The target is human UPF0696 protein C11orf68.

Target sequence: EDGFTAEHLAAEAMAADMDPWLVFDARTTPATELDAWLAKYPPSQVTRYGDPGSPNSEPVGWIAVYGQGYSPNSGDVQGLQAAWEALQTSGRPITPGTLRQLAITHHVLSGKWLMHLAPGFKLDHAWAGIARAVVEGQLQVAKVSPRAKEGGRQVICVYTDDFTDRLGVLEADSAIRAAGIKCLLTYKPDVYTYLGIYRANRWHLCPTLYESRFQLGGSARGSRVLDRANNVELT

Starting minibinder: TEDEVRKQFERLIKRFEEAMKRVEELLKKAEEAAKNGDTETAEKYLEEAKYLALKARLIIYILKELAEETGNEEFKRMAEEAKRIIEEAEKRLKEVEEKVKEARS

In silico complex, binder last:
């Protein structure tokens, strides 16, 4: 058995979460300093482990921007995990509805829109637009991965505080599109992350709840959003 | 192979140990900040400690899967020891949280 795929990816994700982050925190830093910070730390140049010639000399797990209204709320994650363990031994079916109910019961409601971009100007420009939207209050919190040594695509995560609030999730999608972002977006509730449920999982759950595709001239919002669980267009 | 699974298992254990050391450091900082009346700072350290403990507990899920897949009794014992360590840290987290709440008064 090759435990390399899911377990290796989970281990690498945990390492990034636990390494230092580069943070612009609008709650303690004036908005007028944002542009200089973005110029100093473009995500295409900030390296994961502090390569020679990069702006960072130490490892960086994530680059993040916290909005003025950002209030960390982890919810009852310990209770969530305990209930999940009990459910797995109960013999009852595990479905997307099961995960939704666990998240509601334990108040673990955050989620995130994800986009993947190659290192370079397009990534740095997209990140700058997202960071400005966070500081201006259209979005609450976002992060972007640093450049990996092998140079693969990087990810921008834009968080929302309640995946069950469809209007709030759609408003975040609209704010991302208003920043000029035209790539595919996928939405993943944090409950899947906290339980270690990735795309290749034994329950065949799909951690991607929504998919957003840019759509020029088709609607007022500029995107087409699909609910992946019910195969229903929301827009 | 078993050699690659062992390397991954050992890497995960090292990450877990690093996380638990950081949790202890953050809890000490939270207690010191609360003792000095700086409850806002104490709450920030406490929330960071909670986040790291959550991530460390996710490592335990992965360790248990690796131990089960291999049937390796050494891996099972190490995963159980990690579980005991985080359960103790979670108890200490609650104790520090109560101290921070009392400092608000």
């Amino acid at each position: 058995e090759d435990g390399f795929t899911a377990e290796h990816l989970a281990a690498e994700a945990m390492a990034a979460d636990m390494d230092p982050w580069l943070v612009f925190d609008a709650r303690t830093t004036p908005a007028t300093e944002l542009d200089a910070w973005l110029a100093k730390y473009p995500p295409s140049q900030v390296t994961r482990y502090g390569d020679p010639g990069s702006p960072n000399s130490e490892p960086v797990g994530w680059i993040a921007v916290y909005g003025q209204g950002y209030s960390p709320n982890s919810g009852d994650v310990q209770g969530l995990q305990a209930a999940w363990e009990a459910l797995q031994t109960s013999g009852r079916p595990i479905t997307p509805g099961t995960l939704r109910q666990l998240a509601i019961t334990h108040h673990v409601l955050s989620g995130k829109w994800l986009m993947h971009l190659a290192p370079g100007f397009k990534l740095d420009h997209a990140w700058a637009g997202i960071a400005r939207a966070v500081v201006e209050g259209q979005l609450q919190v976002a992060k972007v991965s640093p450049r990996a040594k092998e140079g693969g695509r990087q990810v921008i995560c834009v968080y929302t505080d309640d995946f069950t609030d469809r209007l709030g999730v759609l408003e975040a999608d609209s704010a991302i599109r208003a920043a000029g972002i035209k790539c595919l977006l996928t939405y993943k509730p944090d409950v899947y992350t906290y339980l270690g449920i990735y795309r290749a999982n034994r329950w065949h759950l799909c951690p991607t709840l929504y998919e957003s595709r840019f759509q020029l001239g088709g609607s007022a919002r500029g995107s087409r959003v699909l609910d992946r669980a019910n195969n229903v267009e929301l827009t | 192979t078993e050699d690659e699974v062992r390397k991954q298992f050992e890497r995960l254990i090292k990450r877990f140990e690093e996380a638990m050391k950081r949790v202890e450091e953050l809890l000490k900082k939270a207690e010191e900040a609360a003792k000095n009346g700086d409850t806002e700072t104490a709450e920030k350290y406490l929330e960071e400690a909670k986040y790291l403990a959550l991530k460390a507990r996710l490592i335990i899920y992965i360790l248990k899967e690796l131990a089960e897949e291999t049937g390796n009794e050494e891996f099972k014992r190490m995963a159980e020891e990690a579980k005991r360590i985080i359960e103790e840290a979670e108890k200490r987290l609650k104790e520090v949280e109560e101290k921070v709440k009392e400092a608000r008064s």

Every structure and binding outcome here comes from a computed prediction, not a measurement.

## Round 1

If the binder carried Glu90Tyr, would its predicted binding get stronger?

No, it would weaken. Position 90 lies in binder helix 3, but neither version docks reliably, so contacts cannot explain the loss. The starting design remains the incumbent, the best so far.

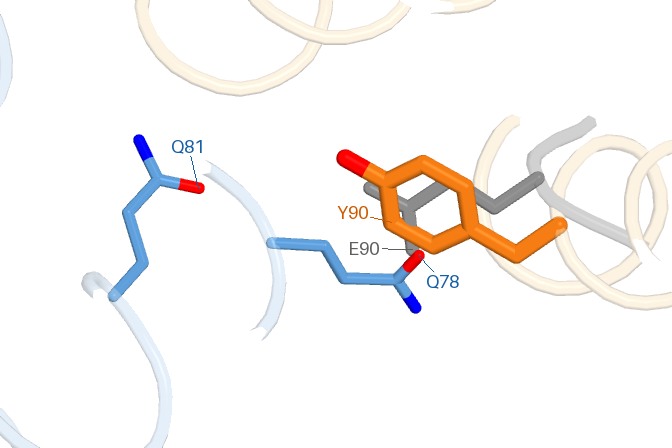
Glu90Tyr with target Gln78 and Gln81, showing the old side chain in gray, the new in orange and target residues in blue. Dashes in these pictures mark polar contacts in a single prediction; the text counts only contacts that most of the models share.

## Round 2

Is Gln8Leu + Arg11Glu predicted to make a stronger binder than the incumbent, or a weaker one?

A far stronger one, and both swaps are kept. The binder now docks convincingly, with Leu8 in helix 1 resting against target Glu7 and His8, while binder Glu11 makes no lasting contact. Leucine may supply a hydrophobic anchor, though this round cannot separate the two swaps.

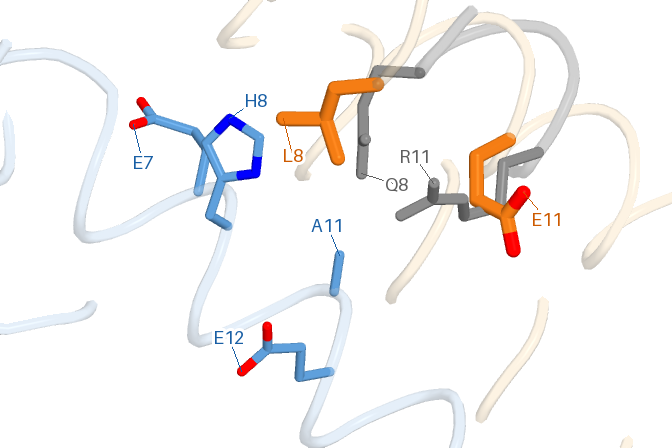
Gln8Leu + Arg11Glu with target Glu7, His8, Ala11 and Glu12.

## Round 3

Would you expect Glu11Ala + Arg15Leu + Glu18Arg to bind more tightly or more loosely than the incumbent?

Probably more loosely, by prediction, so the incumbent stays. In binder helix 1, position 15 trades a salt bridge with target Asp19 for added packing against target Ala11 and Met18. Binder Arg18 takes over that bridge, and position 11 stays unengaged. Binder Lys55 and Ile59 lose target Met18, however, which may outweigh the gains.

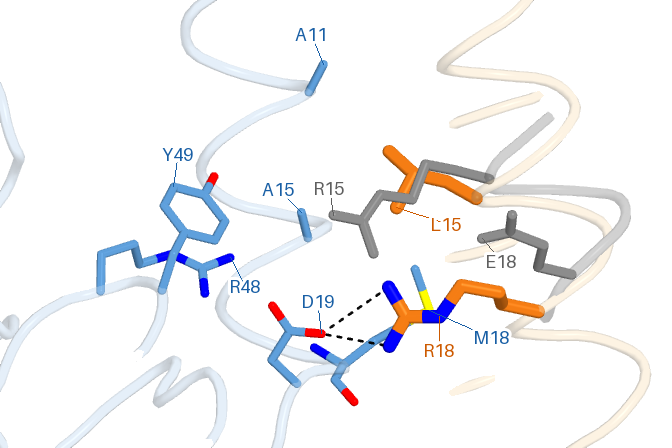
Arg15Leu + Glu18Arg with target Ala11, Ala15, Met18 and Asp19.

## Round 4

Does Glu11Lys + Arg15Met + Glu18Arg weaken or strengthen the modelled association?

It does neither, and the swaps are dropped. Binder Lys11 pairs with target Glu12, while binder Met15 lies against target Met14 and Ala15 but gives up arginine's bridge to target Asp19. Binder Arg18 finds no steady partner. One salt bridge may simply replace another.

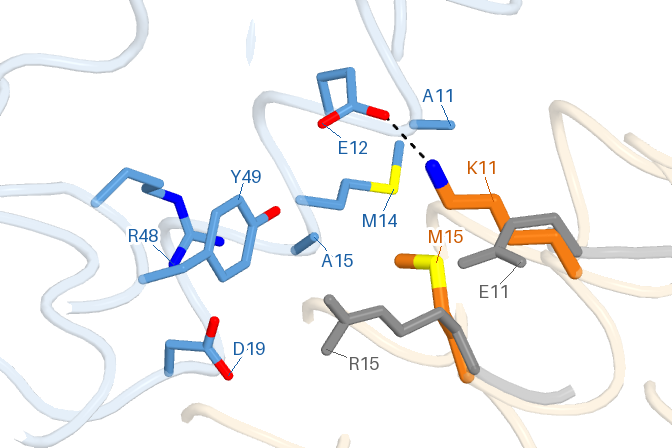
Arg15Met + Glu11Lys with target Glu12, Met14, Ala15 and Asp19.

## Round 5

Is Glu11Tyr + Arg15Leu + Glu18Arg likely to gain or lose predicted affinity?

Likely neither, so the incumbent stands. Binder Tyr11 reaches target Ala11, binder Leu15 covers target Ala11, Ala15 and Met18, and binder Arg18 bridges to target Asp19. Packing lost at binder Leu12 and Ala19 may cancel these additions.

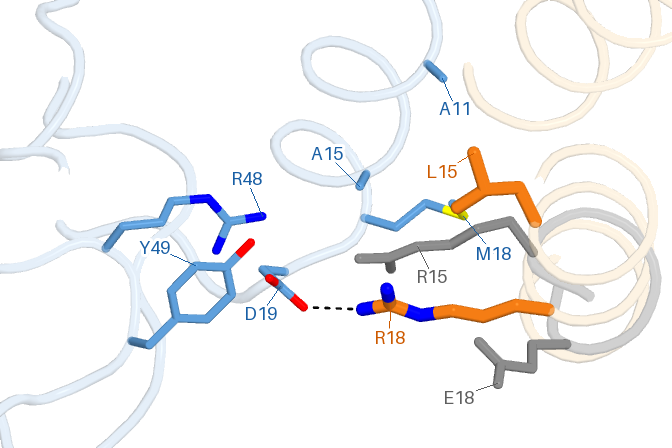
Arg15Leu + Glu18Arg with target Ala11, Ala15, Met18 and Asp19.

## Round 6

With Leu8Gln + Ile62Phe, would computed binding get stronger?

No, it would weaken greatly, and both swaps are discarded. Binder Leu8 had touched target Glu7 and His8, and Ile62 in binder helix 2 had touched target Glu7 and Ala10. Now no reliable placement emerges. Restoring polar glutamine may remove an anchor, phenylalanine may be too bulky, or both.

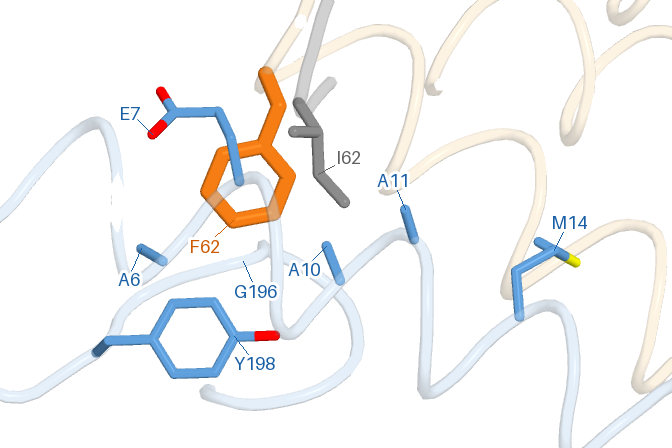
Ile62Phe with target Glu7, Ala10, Gly196 and Tyr198.

## Round 7

Which better describes Leu54Ile + Leu58Ile in the predictions: stronger than the incumbent, or weaker?

Far stronger, and it becomes the incumbent. In binder helix 2, Ile54 retains target Val77 and Tyr194, adds target Gln78 and forms a backbone hydrogen bond with target Gln81. Binder Ile58 keeps target Tyr194 but loses target Met14. Elsewhere, binder Leu8 gains target Phe4.

Isoleucine branches closer to the backbone than leucine while matching its size, so improved shape fit is a plausible reason. Neither swap can be credited alone.

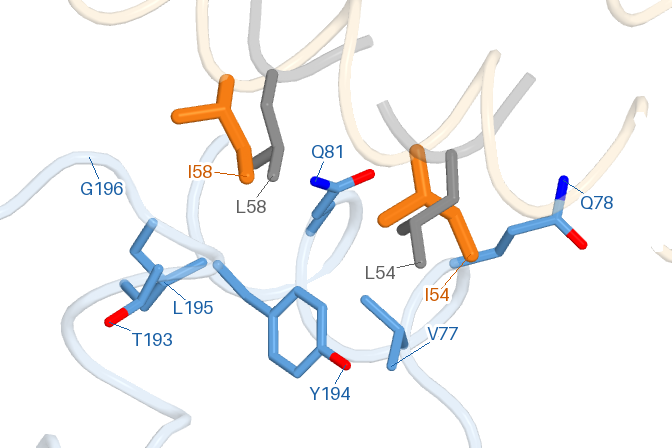
Leu54Ile + Leu58Ile with target Val77, Gln78, Gln81 and Tyr194.

## Round 8

Can you tell whether Ile62Thr + Glu65Ser + Leu66Asn is predicted to bind more tightly or more loosely?

Neither; it does about as well and is not kept. Along binder helix 2, Thr62 exchanges target Gly196 and Tyr198 for target Ala6 and Ala10. Binder Asn66 leaves target Phe4 and hydrogen-bonds to target Glu7. Binder Ser65 only grazes target Arg202, but binder Glu68 picks up the lost salt bridge. The new contacts seem to compensate for the old.

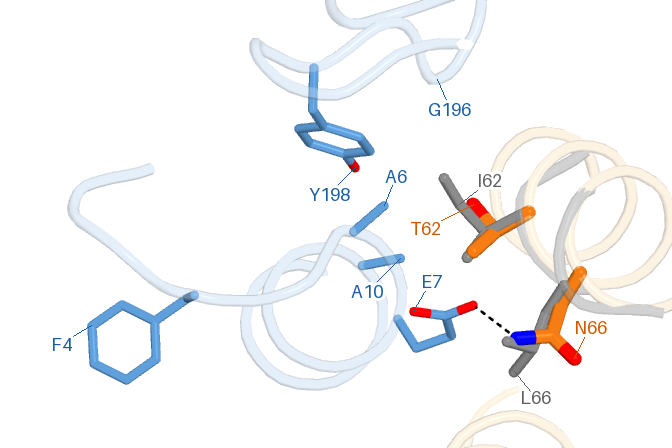
Ile62Thr + Leu66Asn with target Phe4, Ala6, Glu7, Ala10 and Tyr198.

## Round 9

Does Lys50Ser + Ile59Gly + Tyr61Ser weaken or strengthen the predicted association?

It weakens it, so the incumbent holds. In binder helix 2, Tyr61 had spread across target Gln81, Trp84, Glu85 and Leu195. Serine still makes hydrogen bonds but no longer reaches target Trp84 or Glu85. Binder Gly59 merely brushes target Met14, where isoleucine had packed, and binder position 50 has no steady partner either way. The binder shifts, plausibly because packing surface is lost, and glycine may also loosen the helix.

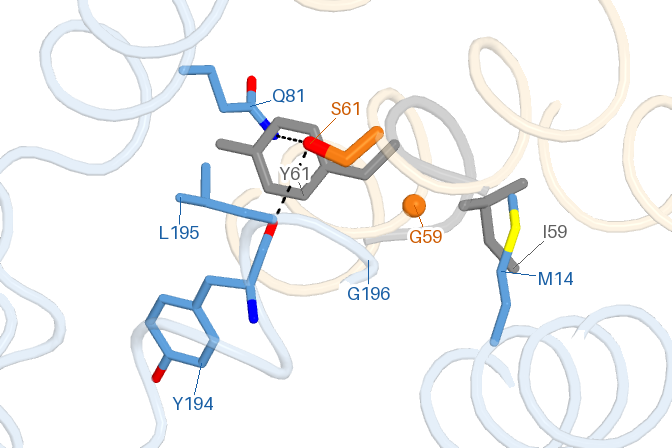
Tyr61Ser + Ile59Gly with target Met14, Gln81, Tyr194 and Leu195, the old binder overlaid on the new pose.

## Round 10

Is Glu11Lys + Arg15Leu + Glu18Arg + Glu47Arg expected to gain or lose affinity?

It is expected to gain slightly, and all four swaps carry forward. Binder Lys11 and Arg18 add salt bridges to target Glu12 and Asp19, respectively. Binder Leu15 keeps arginine's contacts with target Ala11, Met14 and Ala15 and adds target Met18. Position 47 in binder helix 2 remains unengaged.

A hydrophobic residue between positive charges appears to suit this nonpolar patch with acidic edges. Yet similar combinations brought no gain in rounds 3 to 5, so the benefit may depend on the exact set or on the isoleucines acquired since.

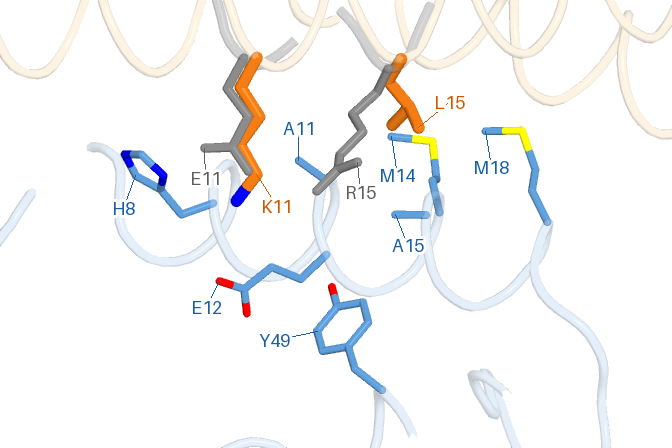
Arg15Leu + Glu11Lys with target Ala11, Glu12, Met14, Ala15 and Met18.

## Round 11

If the binder carried Lys64Glu + Glu69Gln, would modelled binding get stronger?

No, it would stay about the same, and the pair is set aside. In binder helix 2, previously unengaged position 64 now just skims target Arg202. Binder Gln69 stays against target Phe4 and adds a hydrogen bond to the backbone of target Ala200, apparently to little effect.

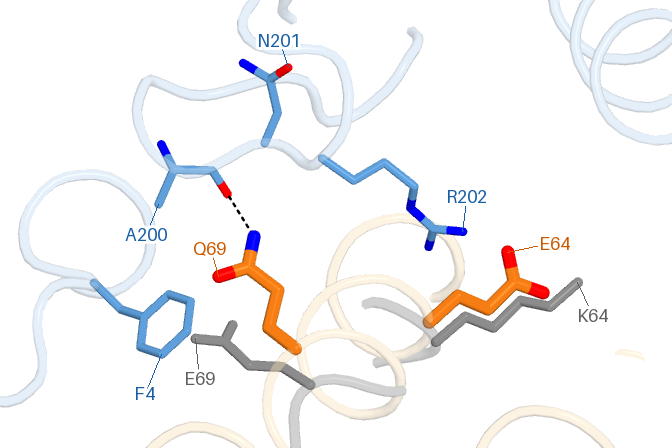
Lys64Glu + Glu69Gln with target Phe4, Ala200 and Arg202.

## Round 12

Is Arg47Glu + Glu65Gln computed to be a stronger binder than the incumbent, or a weaker one?

Neither; it is about equivalent, and the incumbent remains. Binder position 47 again lacks a steady partner. Binder Gln65 replaces the salt bridge to target Arg202 with hydrogen bonds to target Glu7 and the backbone of target Ala200, suggesting that this bridge is replaceable.

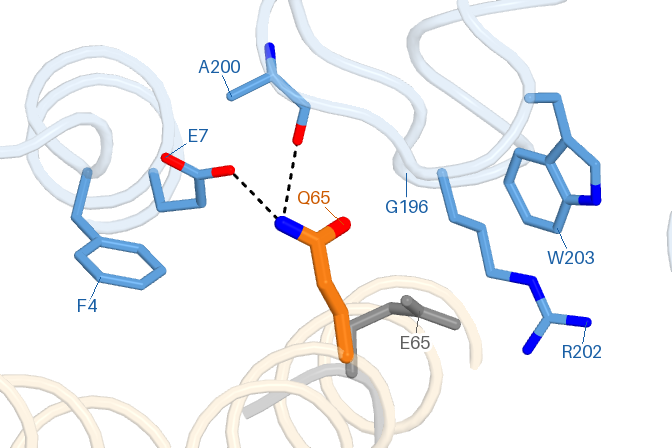
Glu65Gln with target Glu7, Ala200 and Arg202.

## Round 13

Would you expect Tyr51Trp + Glu69Gln to bind more tightly or more loosely?

Neither; predicted binding is similar, and the swaps are not adopted. In binder helix 2, Tyr51 scarcely met target Asp17, whereas tryptophan lies against target Ser74, Val77 and Tyr194. Binder Gln69 again bonds to the backbone of target Ala200. Contacts lost by binder Leu12, Arg18 and Ala19 may offset the larger ring's reach.

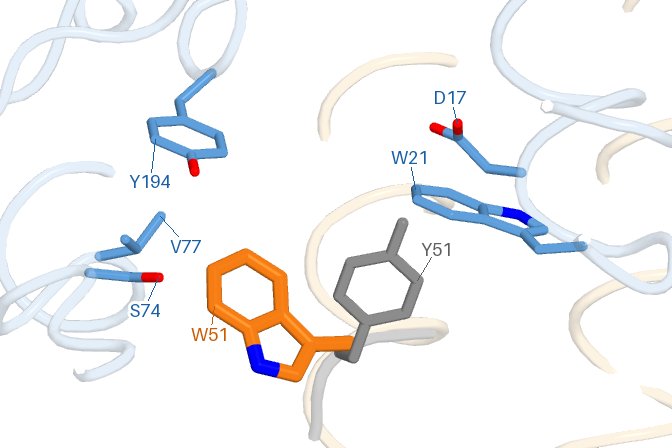
Tyr51Trp with target Asp17, Ser74, Val77 and Tyr194.

## Round 14

Does Leu8His weaken or strengthen the computed association?

It weakens it slightly, so leucine stays. The new histidine touches and hydrogen-bonds to target His8 but gives up leucine's packing against target Phe4 and Glu7. This lone swap suggests that nonpolar coverage is worth more here than a hydrogen bond.

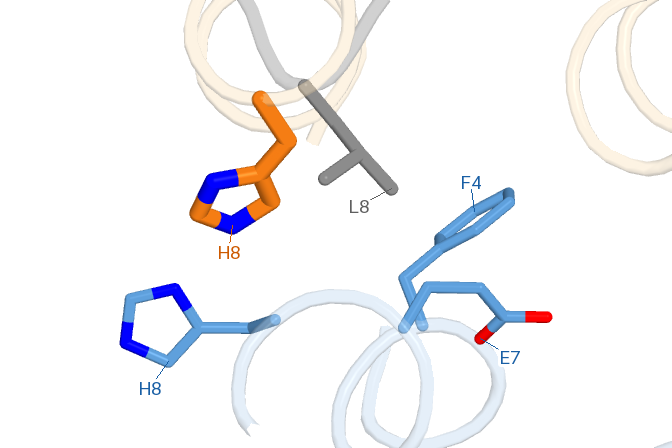
Leu8His with target Phe4, Glu7 and His8.

## What the target wants

The best design overall comes from round 10 and is predicted to bind far better than the start. It carries Gln8Leu + Arg11Lys + Arg15Leu + Glu18Arg + Glu47Arg + Leu54Ile + Leu58Ile.

Final sequence: TEDEVRKLFEKLIKLFERAMKRVEELLKKAEEAAKNGDTETAEKYLREAKYLAIKARIIIYILKELAEETGNEEFKRMAEEAKRIIEEAEKRLKEVEEKVKEARS

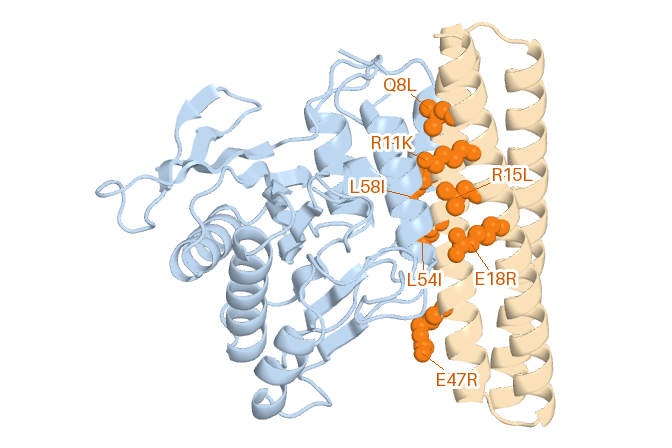
The final complex, with the target pale blue, the binder pale orange and side chains that differ from the start as orange spheres.

The predictions favor a largely hydrophobic face on binder helices 1 and 2. It has leucine at position 8 against target Phe4, Glu7 and His8, and isoleucines at 54 and 58 against target Tyr194. It also keeps binder Ile59 on target Met14 and binder Tyr61 across target Gln81, Trp84, Glu85 and Leu195.

More modestly, they favor the set containing binder Lys11, Leu15 and Arg18, which matches the nonpolar stretch between target Glu12 and Asp19. Binder positions 62, 64, 65, 66 and 69 tolerate the polar replacements tried, without gaining from them.

They disfavor polar residues at binder position 8, especially glutamine combined with phenylalanine at 62, and shrinking binder positions 50, 59 and 61 together.